# Tuning a minibinder against a cyclophilin-like protein

The surface this binder covers is a patch of strands and neighbouring loops, where tyrosines and small nonpolar side chains lie among glutamates, serines and threonines. It belongs to a cyclophilin TM1367-like domain-containing protein from Nitrososphaerota, and the sequence shown may be just one domain. The binder has 63 residues and presents three helices to the patch. Nothing here rests on measured binding: every structure and outcome is a prediction.

Target: MAGSVSRTRLLLELKGKGICECEFARHMAPLTVGTLLRTVPIEGRAHRYEDQFIYFETGITIGTEKRKTDFKRGDMTFMIASGSICIFVKDISTSTNMNPIGKVITNLELIENSTSGDVLLLRKS

Starting binder: QVDLRKLSKRERFIYLFEHKFGMSPSEAERFARHLLKNRGRTIRRLMRRYGLDPNDDDDDDDQ

Folding the sequences together gives this model.
């Protein structure tokens, strides 16, 4: 029965700078979200792709599960091509193959203002 | 239909993103350019995983 495991709150920490609250929704991409939840804590260097999203690599390989092309500012996805968690910083339509996984709940501006060399850490609270 | 060994590194990634990951041609090119410019470790990992190694098809074992 879809929806029995609804949502999991996690912390997305920009190390040395602050913490965002975020939420993963298993029903959006059950295999992807399940794998990520079993793998936390996940740490990686922040990278900016144009004006679209901030991302960090996870070292995890997961295939297309539930492709989506339209995203809102604050949405979180798993980008299959690079095995990365992405955090969108604007509303955008993209053909890039992404499994939707959740969204940032609080303090998104911290991520939006991240710079090269920053380290993101996804962890349980 | 396309011999990846005859493509440049950039062209191999554009092909991969377009045909394996379903990106539009322009997005595949932009993302490939981004990775090649900024993300050497990611590039090497993807080359290994998807058989995009720049080595030729010689008989020797370079892996």
């Amino acid at each position: 029965m879809a929806g029995s495991v609804s949502r999991t709150r996690l912390l997305l920490e920009l190390k040395g700078k602050g913490i965002c609250e975020c939420e993963f929704a298993r029903h959006m991409a059950p295999l992807t979200v399940g794998t990520l939840l079993r793998t936390v804590p996940i740490e990686g260097r922040a990278h900016r792709y144009e004006d679209q999203f901030i991302y960090f690599e996870t070292g995890i390989t997961i295939g297309t599960e539930k492709r989506k092309t339209d995203f809102k500012r604050g949405d979180m996805t798993f980008m299959i091509a690079s095995g990365s968690i992405c955090i969108f910083v604007k509303d955008i339509s993209t053909s890039t193959n992404m499994n939707p996984i959740g969204k940032v709940i609080t303090n998104l501006e911290l991520i939006e203002n991240s710079t090269s060399g920053d380290v993101l850490l996804l962890r349980k609270s | 239909q396309v011999d990846l060994r005859k493509l440049s590194k950039r062209e191999r990634f554009i092909y991969l993103f377009e045909h394996k990951f379903g990106m539009s041609p322009s997005e595949a090119e932009r993302f490939a350019r981004h990775l090649l410019k900024n993300r050497g470790r990611t590039i090497r990992r993807l080359m290994r995983r998807y058989g995009l190694d720049p080595n030729d098809d010689d008989d020797d074992d370079d892996q």

Mutations are always in the binder, and target residues are identified as such.

## Design 1: Gly40→Gln

Against the target, the Gly40→Gln form is predicted to perform on a par with the starting binder. Position 40 lies in the loop between helices 2 and 3, where neither glycine nor glutamine makes a lasting contact. Glycine stays.

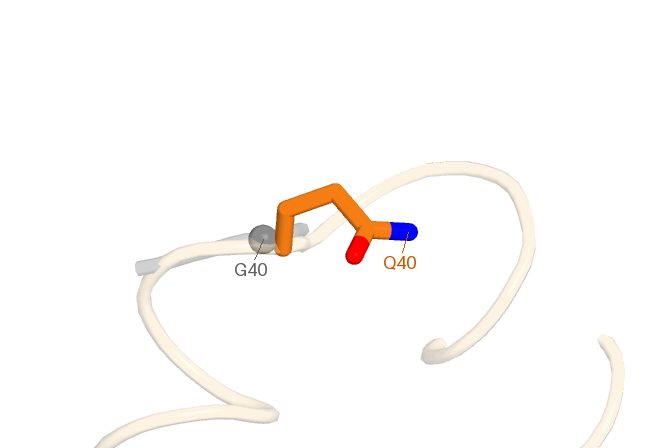
Gly40→Gln, with the old side chain in gray and the new in orange; target residues, blue in the close-ups, are too distant to appear here. Only one of the repeated predictions is pictured each time, with dashes for its possible hydrogen bonds; some don't hold up in repeat predictions, and the text doesn't count them.

## Design 2: Glu18→Val

Glu18→Val is likely a wash. It removes a charge from helix 1, but neither side chain engages the target, and glutamate is retained.

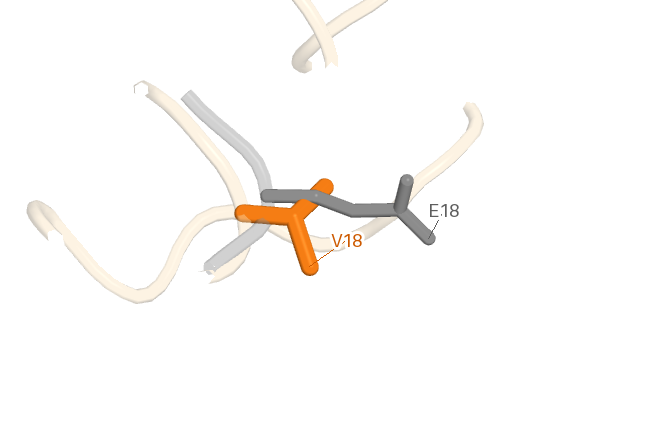
Glu18→Val, with no target residue near enough to draw.

## Design 3: Phe13→Leu + Lys37→Glu

Phe13→Leu + Lys37→Glu yields a binder predicted to grip the target more firmly than the starting one. Position 13 in helix 1 and position 37 in helix 2 have no steady target contact before or after, so the contacts cannot explain the gain or assign it to either mutation. Both are carried forward.

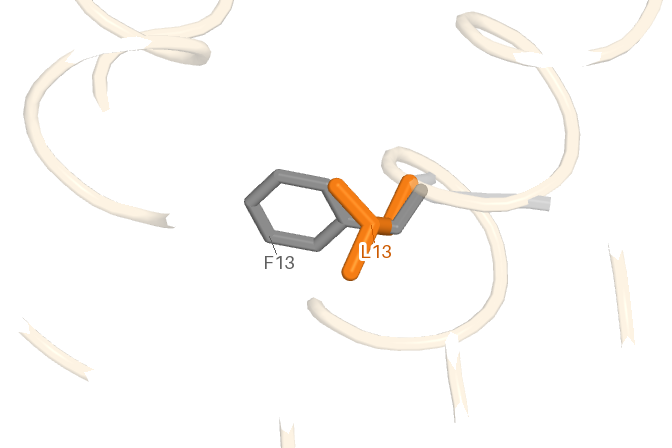
Phe13→Leu, with no target residue within drawing range.

## Design 4: Asp59→Val

The Asp59→Val form is expected to outperform the best design so far. The mutation removes a charge from the acidic tail, which makes no steady contact at this position either way. Elsewhere, binder Arg49 loses a hydrogen bond to target Thr61, which hardly accounts for an improvement. Val59 is kept.

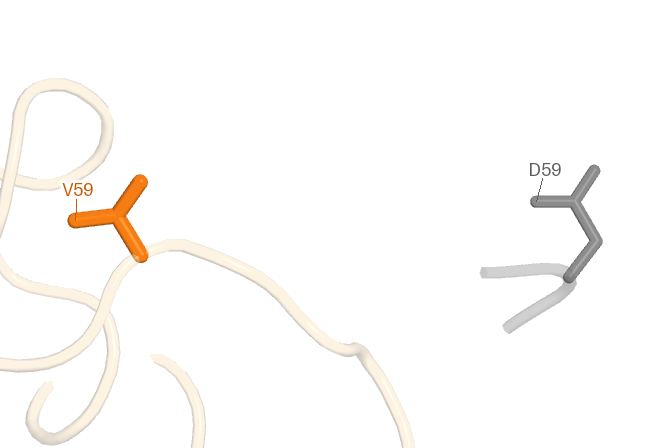
Asp59→Val, with the old binder laid onto the new pose and no target residue close enough to show.

## Design 5: Glu27→Lys

Glu27→Lys is likely a major setback. From helix 2, glutamate rests against target Thr94 and Ser95 and hydrogen-bonds to Ser95 and the backbone of that loop. With lysine, the binder cannot be placed reliably. Glutamate accepts hydrogen bonds whereas lysine's amine donates them, so a mismatch with the loop is plausible. Glu27 stays.

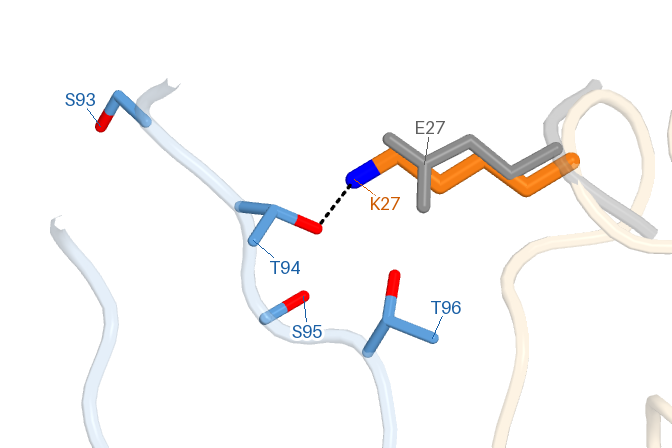
Glu27→Lys beside target Ser93, Thr94, Ser95 and Thr96.

## Design 6: Arg30→Leu

Arg30→Leu gives a weaker predicted grip than the best design so far. This helix 2 arginine forms a salt bridge with target Glu50, whereas leucine only lies against target Tyr49 and Glu50. Binder Arg45 also loses its hydrogen bond to the backbone of target Ser82. Nonpolar contact seems a poor substitute for the charge pair, and arginine remains.

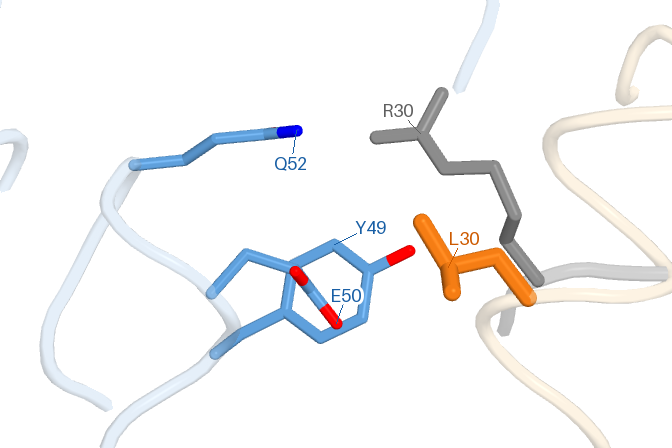
Arg30→Leu with target Tyr49, Glu50 and Gln52.

## Design 7: Asn38→Thr + Thr42→Ser

In the prediction, the Asn38→Thr + Thr42→Ser form performs worse than the best design so far. Position 38, in helix 2, holds no steady contact either way. In helix 3, serine preserves threonine's hydrogen bond to target Glu57 but, lacking the methyl group, no longer nestles against target Glu57 and Ser82.

Binder Phe31 gains a backbone hydrogen bond to target Tyr49, while binder Arg45 and Arg49 lose contacts with target Ser82 and Thr61, respectively. Neither mutation can be blamed alone, and the pair is dropped.

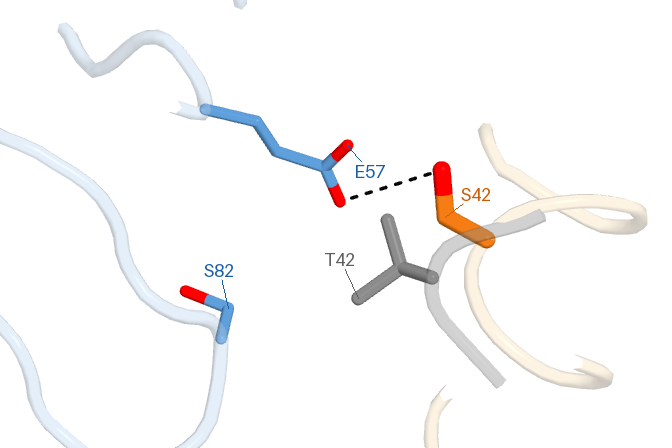
Thr42→Ser near target Glu57 and Ser82.

## Design 8: Gly40→Gln + Arg41→Pro + Thr42→Ser

Gly40→Gln + Arg41→Pro + Thr42→Ser is likely a large improvement. Gln40 now hydrogen-bonds to target His47, which binder Arg39 releases, and fits against target His47, Tyr55 and Glu57. Pro41 grazes target Glu57, where arginine had no steady contact. Ser42 bonds to that glutamate as threonine did, adds a backbone hydrogen bond to it, and touches target Ser82. Binder Glu27 and Phe31 also pick up hydrogen bonds to target Tyr49.

Gln40 alone changed little, and Ser42 was part of a losing pair. Proline restricts the backbone and often suits the start of a helix, so it may position its neighbours here, though this design does not isolate its effect. All three are carried forward.

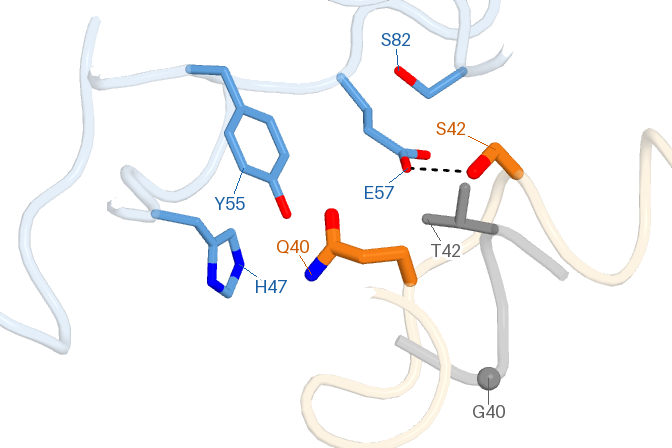
Thr42→Ser and Gly40→Gln with target His47, Tyr55, Glu57 and Ser82.

## Design 9: Glu27→Asp + Pro41→Glu

Glu27→Asp + Pro41→Glu yields a binder expected to hold less firmly than the best design so far. The shorter Asp27 bonds to target Ser95 instead of Tyr49, and Glu41 lacks even proline's light touch on target Glu57. Binder Gln40 cedes target His47 to Arg39, partly restoring the earlier loop contacts. Either mutation could be responsible, and neither is kept.

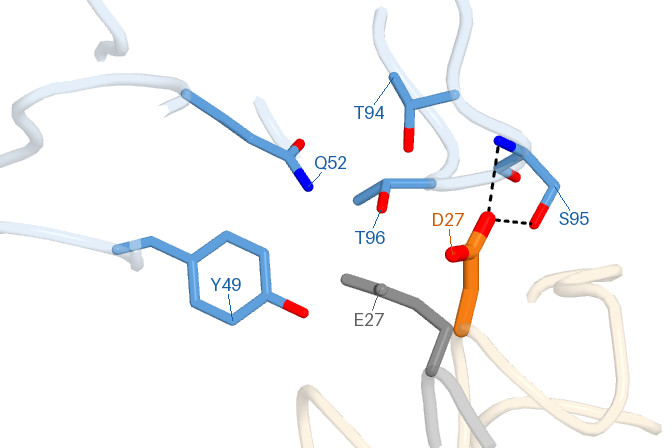
Glu27→Asp with target Tyr49, Gln52, Thr94, Ser95 and Thr96.

## Design 10: Gln40→Glu

The Gln40→Glu form is predicted to fall far short of the best design so far. Glutamate preserves glutamine's contacts and even adds a hydrogen bond to target Tyr55, but it puts a negative charge beside target Glu57. With the two side chains so similar in shape, repulsion is the probable cause. Gln40 stays.

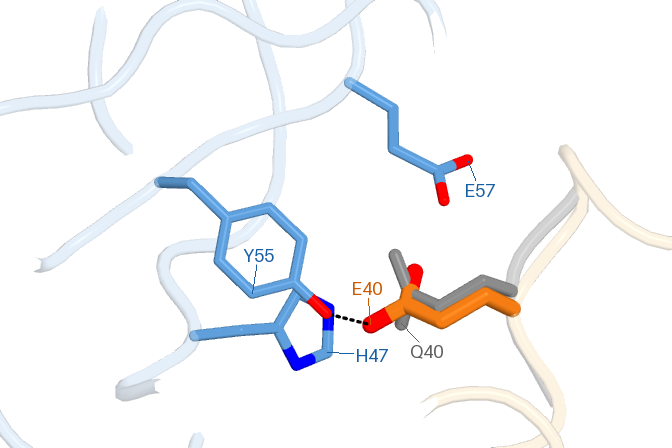
Gln40→Glu among target His47, Tyr55 and Glu57.

## Design 11: Pro41→Val

Pro41→Val is likely a severe setback. Valine has the backbone NH that proline lacks and gains a backbone hydrogen bond to target Glu57. However, binder Arg45 loses its salt bridge to that residue, and binder Glu27 and Phe31 lose their hydrogen bonds to target Tyr49. Such distant losses suggest that proline helps seat the whole binder, and it is retained.

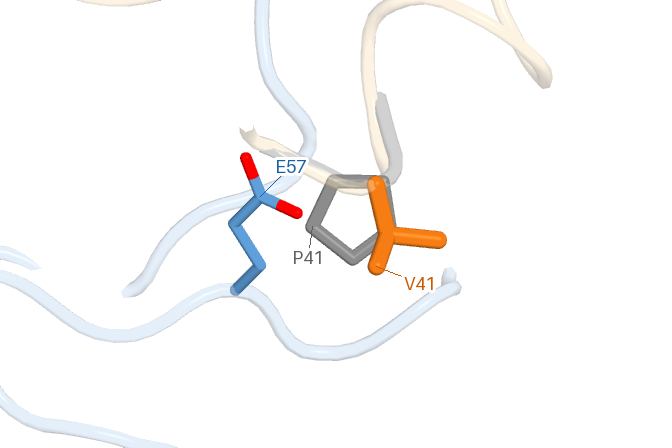
Pro41→Val next to target Glu57.

## Design 12: Glu27→Phe + Asn38→His + Gln40→Lys

Glu27→Phe + Asn38→His + Gln40→Lys gives a much weaker predicted grip than the best design so far. Phe27 lies against target Tyr49 and Thr96 but cannot make glutamate's hydrogen bond. His38 loses asparagine's faint contact with target His47, and Lys40 keeps none of glutamine's contacts. Binder Arg39 steps in at target His47 and Glu57, apparently without compensating. The blame cannot be divided, and all three are discarded.

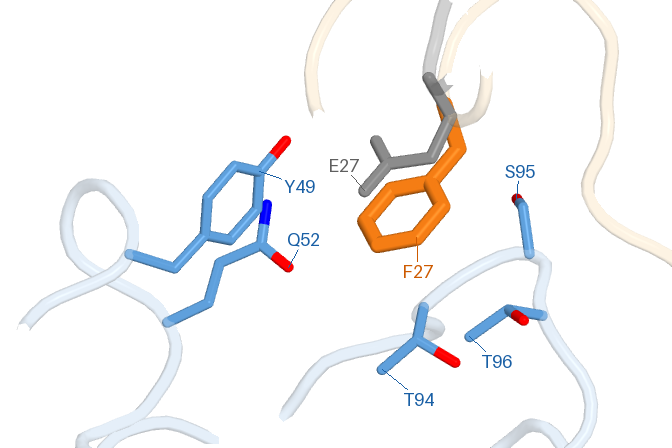
Glu27→Phe alongside target Tyr49, Gln52, Thr94, Ser95 and Thr96.

## Design 13: Phe17→Ala

The Phe17→Ala form is modelled as performing better than the best design so far. The helix 1 phenylalanine sat against target Ala81, and alanine makes no steady contact. Binder Phe31 now reaches Ala81 and leaves target Ser82, while the backbones of binder Phe21 and Gly22 gain hydrogen bonds to target Asn97 and Ser95, respectively. Removing the ring may let the binder settle closer. Ala17 is kept.

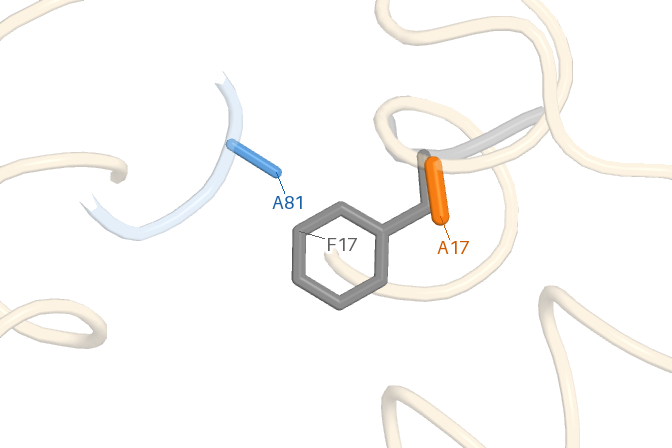
Phe17→Ala near target Ala81.

## Design 14: Leu35→Arg + Arg49→Leu

Leu35→Arg + Arg49→Leu is likely a large step backward. Beforehand, Leu35 in helix 2 brushes target Glu57, and Arg49 in helix 3 leans on target Thr61. The mutant has no dependable bound position, so new contacts cannot be read and the cause is unresolved. Both mutations are dropped.

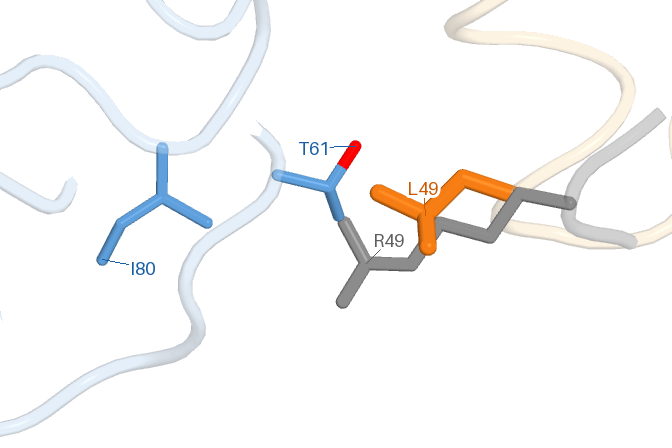
Arg49→Leu with target Thr61 and Ile80.

## Design 15: Phe31→Arg + Asn38→Arg + Leu46→Tyr

Phe31→Arg + Asn38→Arg + Leu46→Tyr yields a binder expected to grip far less firmly than the best design so far. Phe31, in helix 2, had covered target Tyr49, Met79 and Ala81. Leu46, in helix 3, also met Ala81, while Asn38 skimmed target His47. No convincing complex emerges. Charge and extra bulk may disrupt this largely nonpolar patch, but the effects are not separated, and none of the mutations is kept.

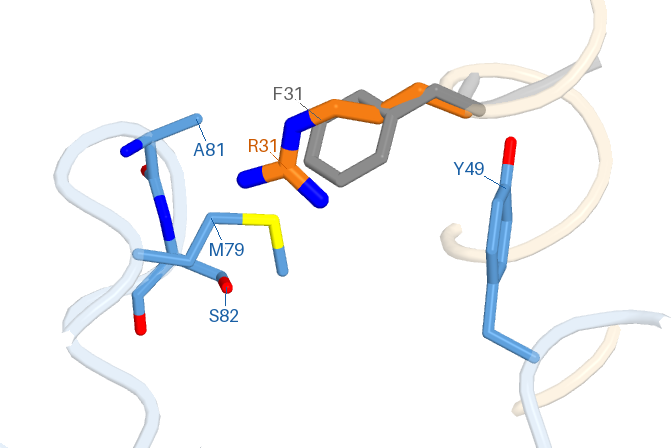
Phe31→Arg, with the variant laid onto the earlier design's pose, beside target Tyr49, Met79, Ala81 and Ser82.

## Design 16: Leu46→Val

The Leu46→Val form is predicted to perform far worse than the best design so far. Leucine contacts target Ala81, and with valine the binder's placement becomes uncertain. Valine is shorter and less suited to helices, so leucine's particular shape may support both helix 3 and the contact. Leu46 stays.

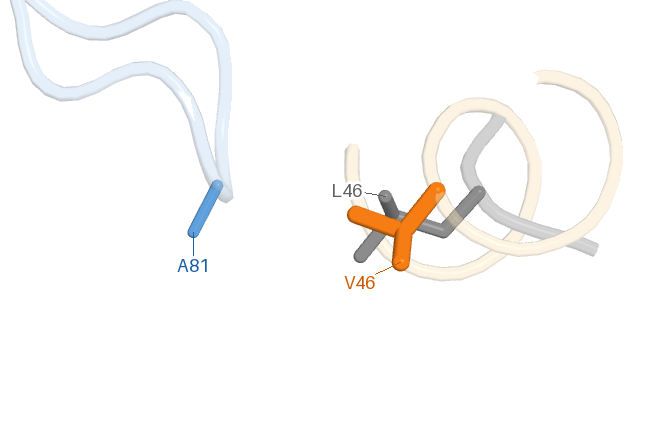
Leu46→Val near target Ala81.

## What the target wants from a binder

Design 13 is the best overall, with a confidently modelled interface and far better predicted binding than the start. It carries Phe13→Leu + Phe17→Ala + Lys37→Glu + Gly40→Gln + Arg41→Pro + Thr42→Ser + Asp59→Val.

Final binder: QVDLRKLSKRERLIYLAEHKFGMSPSEAERFARHLLENRQPSIRRLMRRYGLDPNDDDVDDDQ

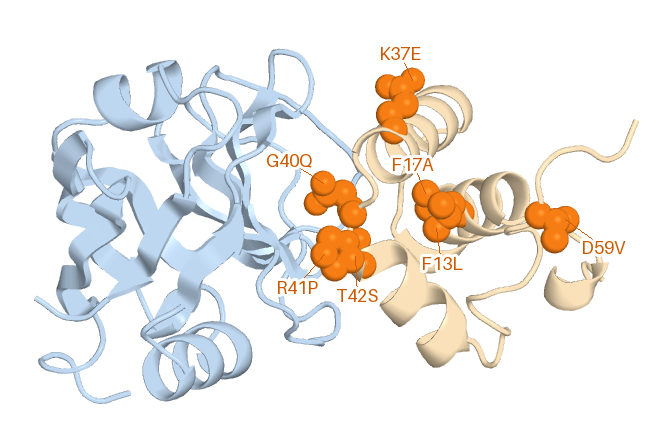
The whole final complex, with the target pale blue, the binder pale orange and side chains that differ from the start as orange spheres.

The predictions favor a nonpolar centre, with binder Phe21, Phe31 and Leu46 gathered around target Ala81 and a small alanine at position 17. Around it, binder Glu27 and His34 hydrogen-bond to target Tyr49 and Tyr55, while Arg30 and Arg45 pair with target Glu50 and Glu57. Phe21, His34 and Arg45 were never mutated, so their roles rest on modelled contacts alone.

At target His47 and Glu57, the predictions favor Gln40, Pro41 and Ser42 together: a neutral amide, a rigid backbone and a small hydroxyl side chain. They argue against a negative charge at binder position 40, lysine at 27, leucine at 30, and valine at 41 or 46. An added hydrogen bond is not expected to pay if it brings like charges together or costs contacts elsewhere.